The target was a DUF1330 domain-containing protein. The site addressed by the binder, an antibody Fv, spread across a helical surface, neighbouring strands and the loops around them.

Target sequence: MKGYWVAFVDVHDKDQYQNYLDLAPEALKKYGATMLSRGEEVTTIEGFSKAPDRAVVFEFESYEKALACYRSPEYQHARQQREGCSFAHILIMKGLN

Starting Fv: VH: EVQLVQSGAEVKKPGASVKVSCKASGYIFTFYMIHWVRQAPGQGLEWIGGIAPYNGRTFYRRKFQGRVTMTADTSTSTVYMELSSLRSEDTAVYYCARIDEALLGFHYWGQGTLVTVSS VL: DVQVTQSPSSLSASVGDRVTITCRSSESLVTLGGQNILSWYLHKPGKAPQLLIYEASNRASGVPDRFSGSGSGTDFTLTISSLQPEDFATYYCQQNVYTPPTFGQGTKVEIK

The two are predicted to dock like this:
């Protein structure tokens, strides 16, 4: 079954956040992530207290691959670059197939 | 066990600089930022800035921008904070701290370094 | 910057008293996931600050159950149900939703 990485991010400092963006794609690519959506224009409909600054959906070949990506040294090095300049909500869920 | 161990107390004149060290152990040094927080006498806690040791990237509170420099040495797992153009109001205990990713709070602290700026 | 303001600035209490400290944020600290990212710290002279409460209401490891946190959005409370001799200290709330992280001005709890 596929794995889906869904993230909503509030970005407080766009220049600092770029350091995360410079590292994260390579970590994600290493674990086979396919970007399904990068919502730079996001409309909140129901249940959100505020709109996120960024939203993204990645597909991985498995749930376990998505988890391994998050836990990897490569991703954790990228993650530290967004600490203190953003707040991320990330979940990983199994696909139906 | 995560530990943060700081350099000893310093006495400085106005206009000088001070460099405080923070040596980390018990975790993968390049995975986490080190933050600096100070407390002046009779004042509350004040965040100064932070550094990402993996690539040396820093961010500083605006009031310290231009006077503070943070560096990291991955070979010794040590972070440094240098504060220049010292004033009497910079007299404080300076702490390094790290966030615990599960708690999203400053769970790990150095023992503190007293910096005294006096004429 | 997001301001967090504590009340009271100081208080006097006896061992065994119930103590309540409030913290008010200038911005809501609720995340998209419904978490309230507010921390409480205990600080004694000559010691490093100690994290007591995270995410508004969760005790950090090793913190006695007499410490409890509550609140959401902009209004938060730290309660010490039965004050002990080691609890005389300065307490700080802190937000870490917005950059820069900011602390309250502190509440000094003194022996009566």

All structures and changes in binding described here were predicted by computer, and none was measured in the lab. Residues are numbered sequentially along each chain, not by an antibody scheme.

In the starting model, heavy-chain CDR-H1 and CDR-H2 lay against the helical surface, around target His77, Gln80 and Gln81, and reached Glu83 in the adjoining loop. Light-chain CDR-L1 and CDR-L3 met the target's strands and loops near His12, Lys50, Phe87 and His89. This Fv served as the current lead until a mutant displaced it.

The first mutant was heavy-chain Ala52Gln, at a CDR-H2 position whose methyl group rested against target Gln80. It came out far behind in the prediction. The Fv could no longer be placed on the target with confidence, so a lack of room for glutamine was only a plausible explanation.

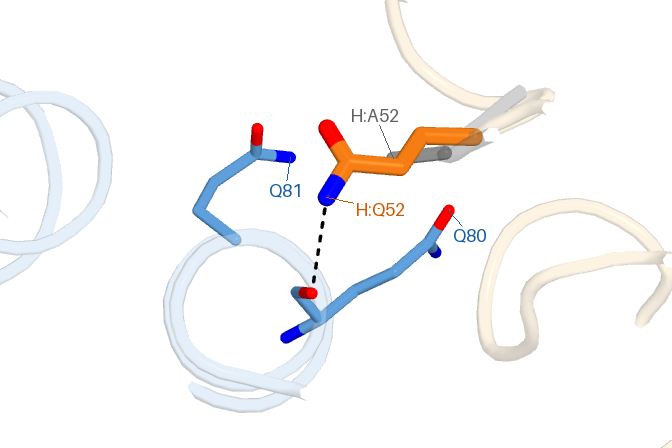
Heavy-chain Ala52Gln beside target Gln80 and Gln81, with the old side chain gray, the new one orange and target residues blue. Dashes in these pictures mark polar contacts in a single prediction; the text follows the consensus of the predictions, so the two can differ.

Light-chain Val97Tyr changed a CDR-L3 residue whose contact was a backbone hydrogen bond to target His12. The edit was expected to help, and the mutant became the current lead. Tyrosine kept that bond, lay against target His12 and Phe87, and hydrogen-bonded to Asp10 and Lys50. Its ring probably covered surface that valine could not reach, while its hydroxyl suited the charged groups nearby.

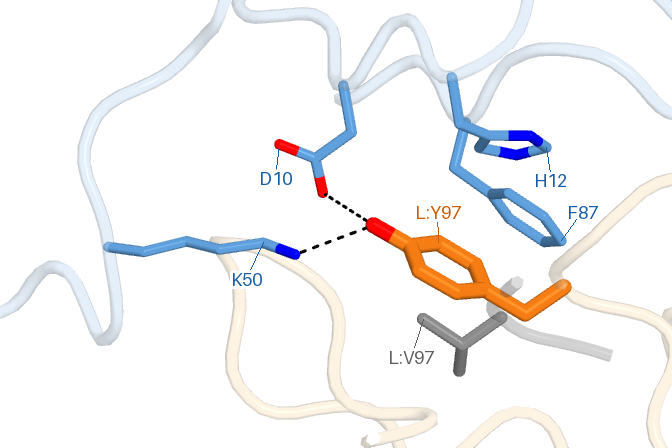
Light-chain Val97Tyr among target Asp10, His12, Lys50 and Phe87.

Heavy-chain Phe31Thr/Met33Leu altered CDR-H1, where the phenylalanine lay across target Pro73, Gln76 and His77 and the methionine touched Glu83. The pair came out behind the current lead. Threonine reached only target Gln76, while leucine touched Gln80 and Glu83. Heavy-chain Tyr32 also lost its backbone bond to target Gln80, and heavy-chain Ile99 its contact with Glu83. Reduced cover of the helix was a likely cost, though the edits were not tested separately.

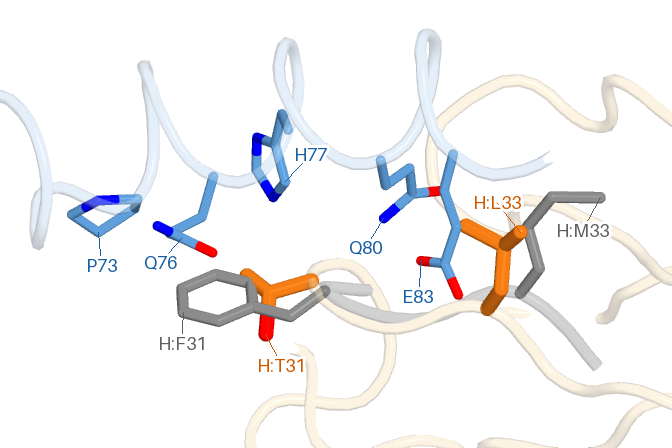
Heavy-chain Phe31Thr/Met33Leu with target Pro73, Gln76, His77, Gln80 and Glu83.

Light-chain Tyr98Asp replaced a CDR-L3 ring that, in the current lead, leaned on target His12. It was expected to hurt badly, and no reliable arrangement of the complex emerged. Losing the ring and bringing a negative charge toward the region of target Asp10 may both have mattered.

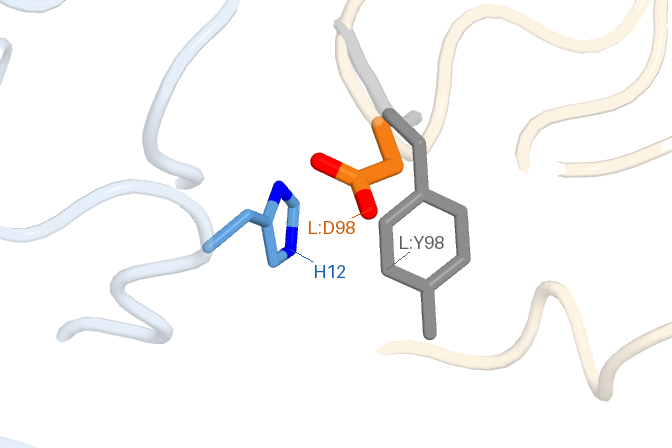
Light-chain Tyr98Asp next to target His12.

Heavy-chain Thr30Arg exchanged a CDR-H1 threonine that hydrogen-bonded to target His77 and, through its backbone, to Gln80. The prediction put this mutant far behind. Its placement was too uncertain for contacts to be read, but a long, charged side chain seemed a poor substitute for a short hydroxyl-bearing one so close to the helix.

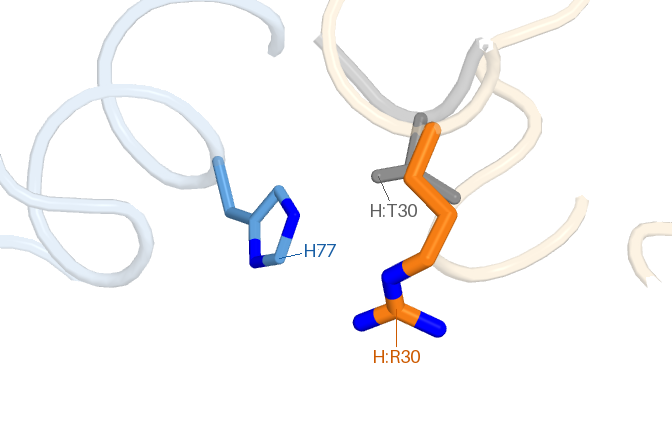
Heavy-chain Thr30Arg, laid onto the earlier design's pose, beside target His77.

In CDR-L1, light-chain Thr31Phe replaced a residue that touched target Phe87 and made a backbone hydrogen bond to Ser49. The mutant came out about level and was not kept. Phenylalanine spread over target Asp10, Phe87, Ala88 and His89, and other contacts appeared elsewhere. However, heavy-chain Tyr32 lost its bond to target Gln80 and light-chain Leu32 its contact with Lys50, so gains and losses may have cancelled.

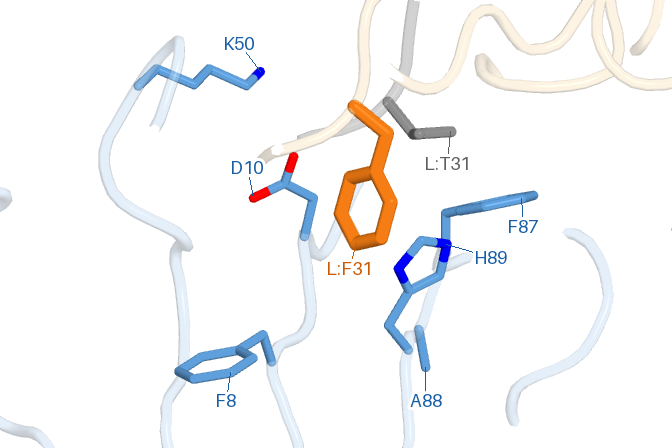
Light-chain Thr31Phe with nearby target residues, including Asp10, Phe87, Ala88 and His89.

Heavy-chain Pro53Tyr/Asn55Ser changed a CDR-H2 proline that only grazed target Gln80 and an asparagine that hydrogen-bonded to Gln81. Together they were expected to hurt severely. The model gave no dependable pose. Proline may have shaped the loop and serine may have been too short to keep the bond, but neither edit could be singled out.

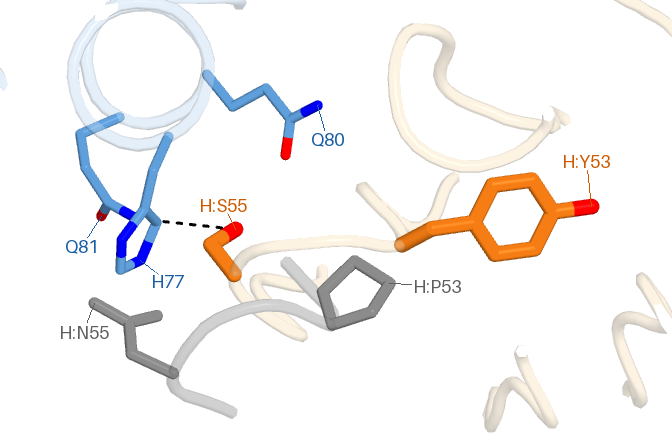
Heavy-chain Pro53Tyr/Asn55Ser near target His77, Gln80 and Gln81.

Heavy-chain Leu104Arg put a charged residue in CDR-H3, where leucine had rested on target Phe87. It came out ahead in the prediction and was carried forward. Arginine lay against the same ring and showed no new hydrogen bond or salt bridge. Its flat, positive end can pair well with aromatic rings while tolerating water, but the contacts alone did not explain the gain.

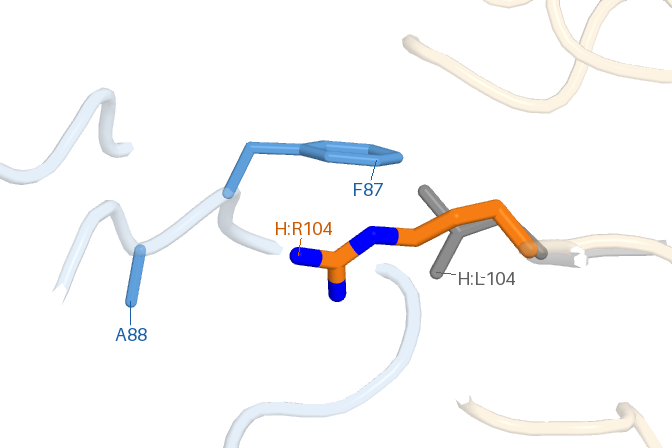
Heavy-chain Leu104Arg beside target Phe87 and Ala88.

The next mutant was light-chain Leu32Tyr/Gly33Arg, in CDR-L1. The leucine sat among target Phe8, Val9, Asp10, Phe48, Lys50, Pro52 and His89, with backbone bonds to Asp10 and Ser49, while the glycine brushed Ser49 and His89. This pair came out far behind. Tyrosine kept the same neighbours and bonded to the backbone of target Phe8 and His89, but the bond to Asp10 disappeared, as did that from light-chain Thr31 to target Ser49. Arginine made only glancing contacts. A disturbed loop seemed possible, though this mutant alone could not show which edit was responsible.

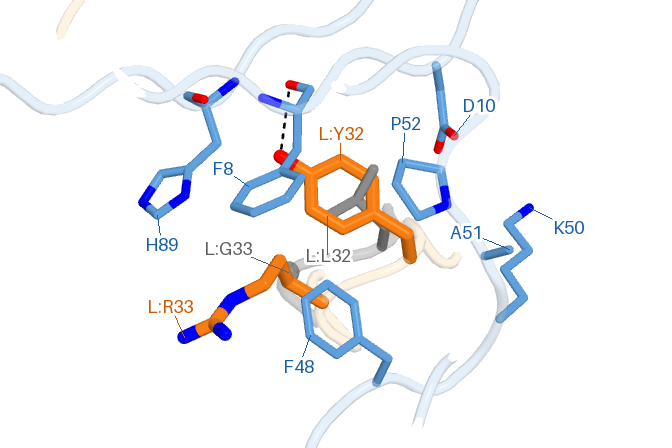
Light-chain Leu32Tyr/Gly33Arg among target residues including Phe8, Asp10, Phe48 and His89.

Heavy-chain Arg57His/light-chain Leu32Ser changed the same leucine along with a CDR-H2 arginine that touched and hydrogen-bonded to target Asn19. The combination was expected to help, and both edits entered the current lead. Histidine kept the contacts with target Asn19 and added a bond to Gln81. Serine gave up much of the nonpolar packing but retained leucine's backbone bonds and added a side-chain bond to target Asp10, although light-chain Thr31 lost its bond to Ser49. Either new polar contact could have contributed.

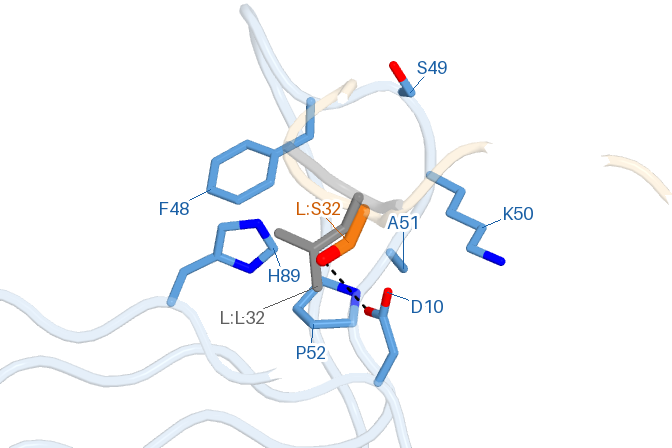
Light-chain Leu32Ser with target residues including Asp10, Ser49, Lys50 and Pro52.

Heavy-chain Tyr54Pro removed a CDR-H2 ring that lay against target Leu23 and His77, at a position with a backbone bond to Gln80. In the prediction it fell far behind. Proline touched target His77 and Gln80 but lost both Leu23 and the bond, and heavy-chain Thr30, Phe31 and Tyr32 all shed contacts with the helix. With its constrained backbone and no amide hydrogen, proline probably unsettled both loops.

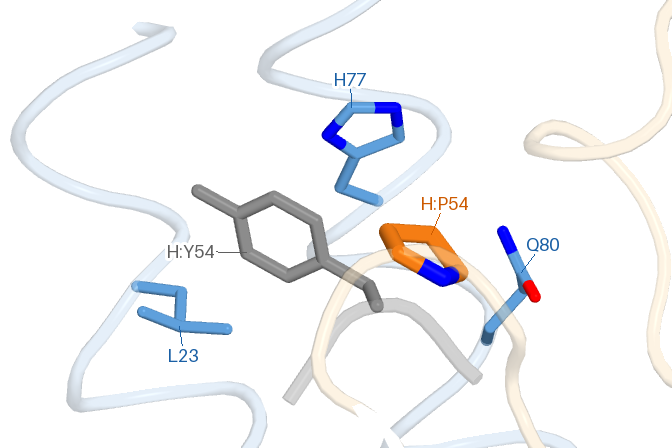
Heavy-chain Tyr54Pro with target Leu23, His77 and Gln80.

Light-chain Ser32Tyr replaced the serine that bonded to target Asp10 and Ser49 and touched Lys50 and Pro52. It was expected to make little difference, so serine stayed. Tyrosine packed broadly and bonded to the backbone of target Phe8 and His89, but lost the bonds to Asp10, while light-chain Gln35 lost its bond to target His89. This apparently even trade cast suspicion on the arginine in the earlier light-chain Leu32Tyr/Gly33Arg mutant.

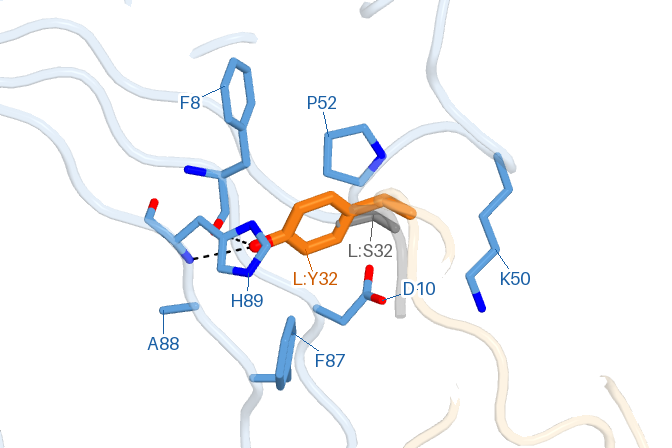
Light-chain Ser32Tyr among target residues including Phe8, Asp10, Phe87 and His89.

Heavy-chain His35Tyr enlarged a CDR-H1 residue that hydrogen-bonded to target Glu83. The result was roughly a tie, and the current lead stood. Tyrosine kept the bond and also pressed against target Glu83, while heavy-chain Met33 gained contact with Gln80. Either side chain seemed able to supply a donor for the carboxylate.

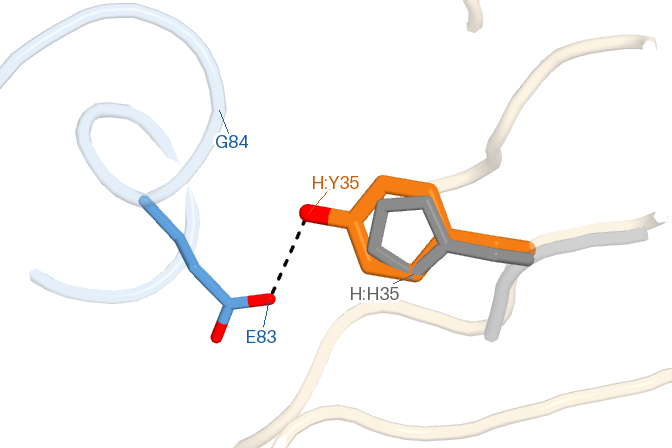
Heavy-chain His35Tyr beside target Glu83 and Gly84.

Light-chain Gln35Tyr swapped out a CDR-L1 glutamine that hydrogen-bonded to target His89. Predicted binding hardly moved, and the edit was set aside. The ring rested on target His89, which now bonded to light-chain Thr31, and heavy-chain Phe31 gained a backbone bond to target Gln80. These contacts may simply have made up for the one lost.

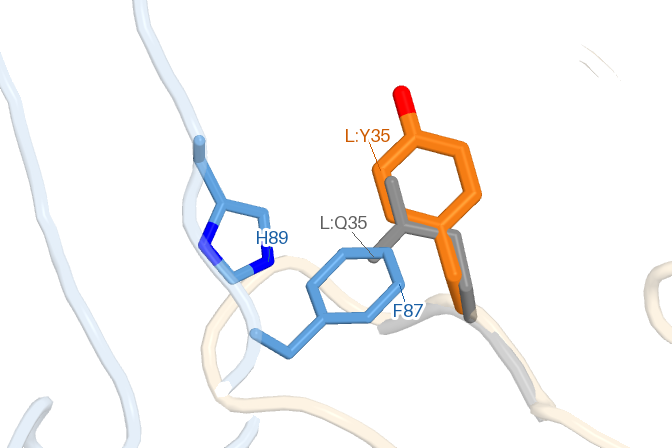
Light-chain Gln35Tyr near target Phe87 and His89.

Light-chain Gly33Lys added a side chain where CDR-L1 only skimmed target His89. It came out behind, even though lysine reached target Phe48 and His89. As with arginine here, the loop may have needed glycine's backbone freedom, or a positive charge may have been poorly suited to this aromatic patch.

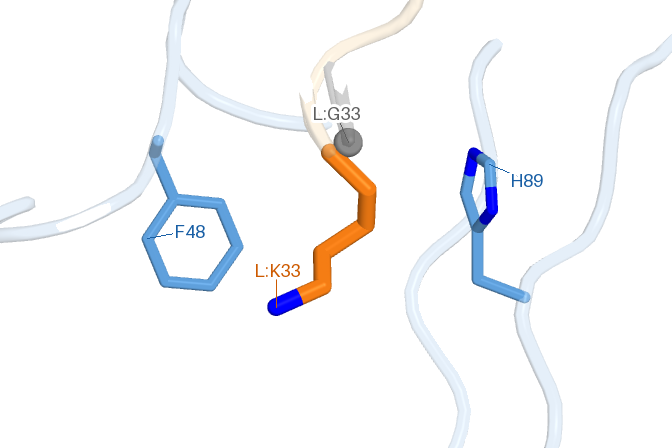
Light-chain Gly33Lys with target Phe48 and His89.

Light-chain Ser32Leu/Tyr98Phe changed the serine bonded to target Asp10 and Ser49 and the tyrosine resting on His12. The pair was expected to hurt. Leucine regained its broad packing but made none of serine's hydrogen bonds, while phenylalanine still touched target His12. The lost bonds offered the more visible explanation, though a role for the tyrosine hydroxyl could not be excluded.

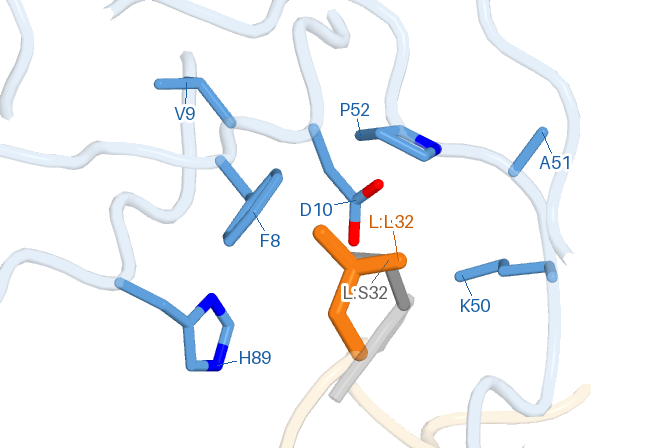
Light-chain Ser32Leu among target residues including Phe8, Asp10, Lys50 and Pro52.

Heavy-chain Thr30Tyr placed a ring at the CDR-H1 position that bonded to target His77 and Gln80. It came out far behind the current lead. The backbone bond to target Gln80 survived, but the bond to His77 did not. Heavy-chain Phe31 came away from target Pro73 and His77, and heavy-chain Tyr32 lost its bond to Gln80. New bonds from heavy-chain Phe31 and Asn55 apparently did not compensate. Like arginine, tyrosine was probably too large for this spot.

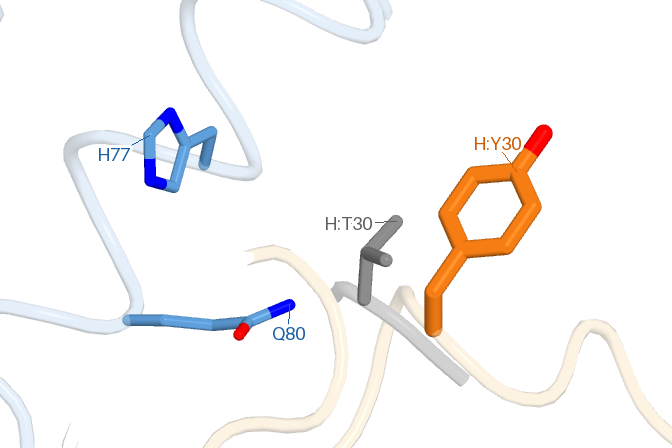
Heavy-chain Thr30Tyr beside target His77 and Gln80.

The best design overall carried heavy-chain Arg57His/Leu104Arg and light-chain Leu32Ser/Val97Tyr. It came out far ahead of the starting Fv in the prediction, with a confidently modelled interface.

Final Fv: VH: EVQLVQSGAEVKKPGASVKVSCKASGYIFTFYMIHWVRQAPGQGLEWIGGIAPYNGHTFYRRKFQGRVTMTADTSTSTVYMELSSLRSEDTAVYYCARIDEALRGFHYWGQGTLVTVSS VL: DVQVTQSPSSLSASVGDRVTITCRSSESLVTSGGQNILSWYLHKPGKAPQLLIYEASNRASGVPDRFSGSGSGTDFTLTISSLQPEDFATYYCQQNYYTPPTFGQGTKVEIK

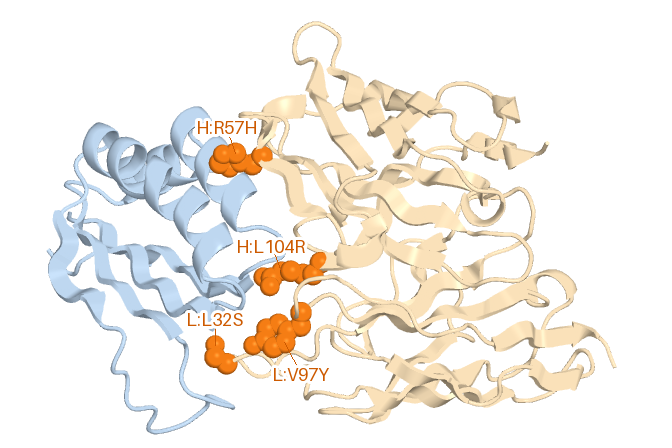
The whole final complex, with the target pale blue, the binder pale orange and side chains that differ from the start as orange spheres.

On the target's helical surface, the predictions favored preserving a close fit around His77, Gln80 and Gln81. That meant small residues at heavy-chain Thr30 and Ala52, and tyrosine rather than proline at heavy-chain 54. Paired edits gave less direct support for heavy-chain Phe31, Met33, Pro53, Asn55 and His57. Target Glu83 accepted either histidine or tyrosine as its hydrogen-bond partner at heavy-chain 35. Heavy-chain Glu101 formed a salt bridge with target Arg79 in the final model but was never varied.

Across the strands and loops, the predictions favored side chains that combined packing with polar character. The clearest cases were light-chain Tyr97, spanning target Asp10, His12, Lys50 and Phe87, and heavy-chain Arg104 against target Phe87. Light-chain 32 did about equally well with serine or tyrosine, both able to hydrogen-bond, while light-chain 33 was best left as glycine and light-chain 98 as tyrosine. Extra rings at light-chain 31 and 35 brought no clear gain. The changes to avoid, by these predictions, were bulk at heavy-chain 30 or 52, proline at heavy-chain 54, a long positive side chain at light-chain 33 and aspartate at light-chain 98.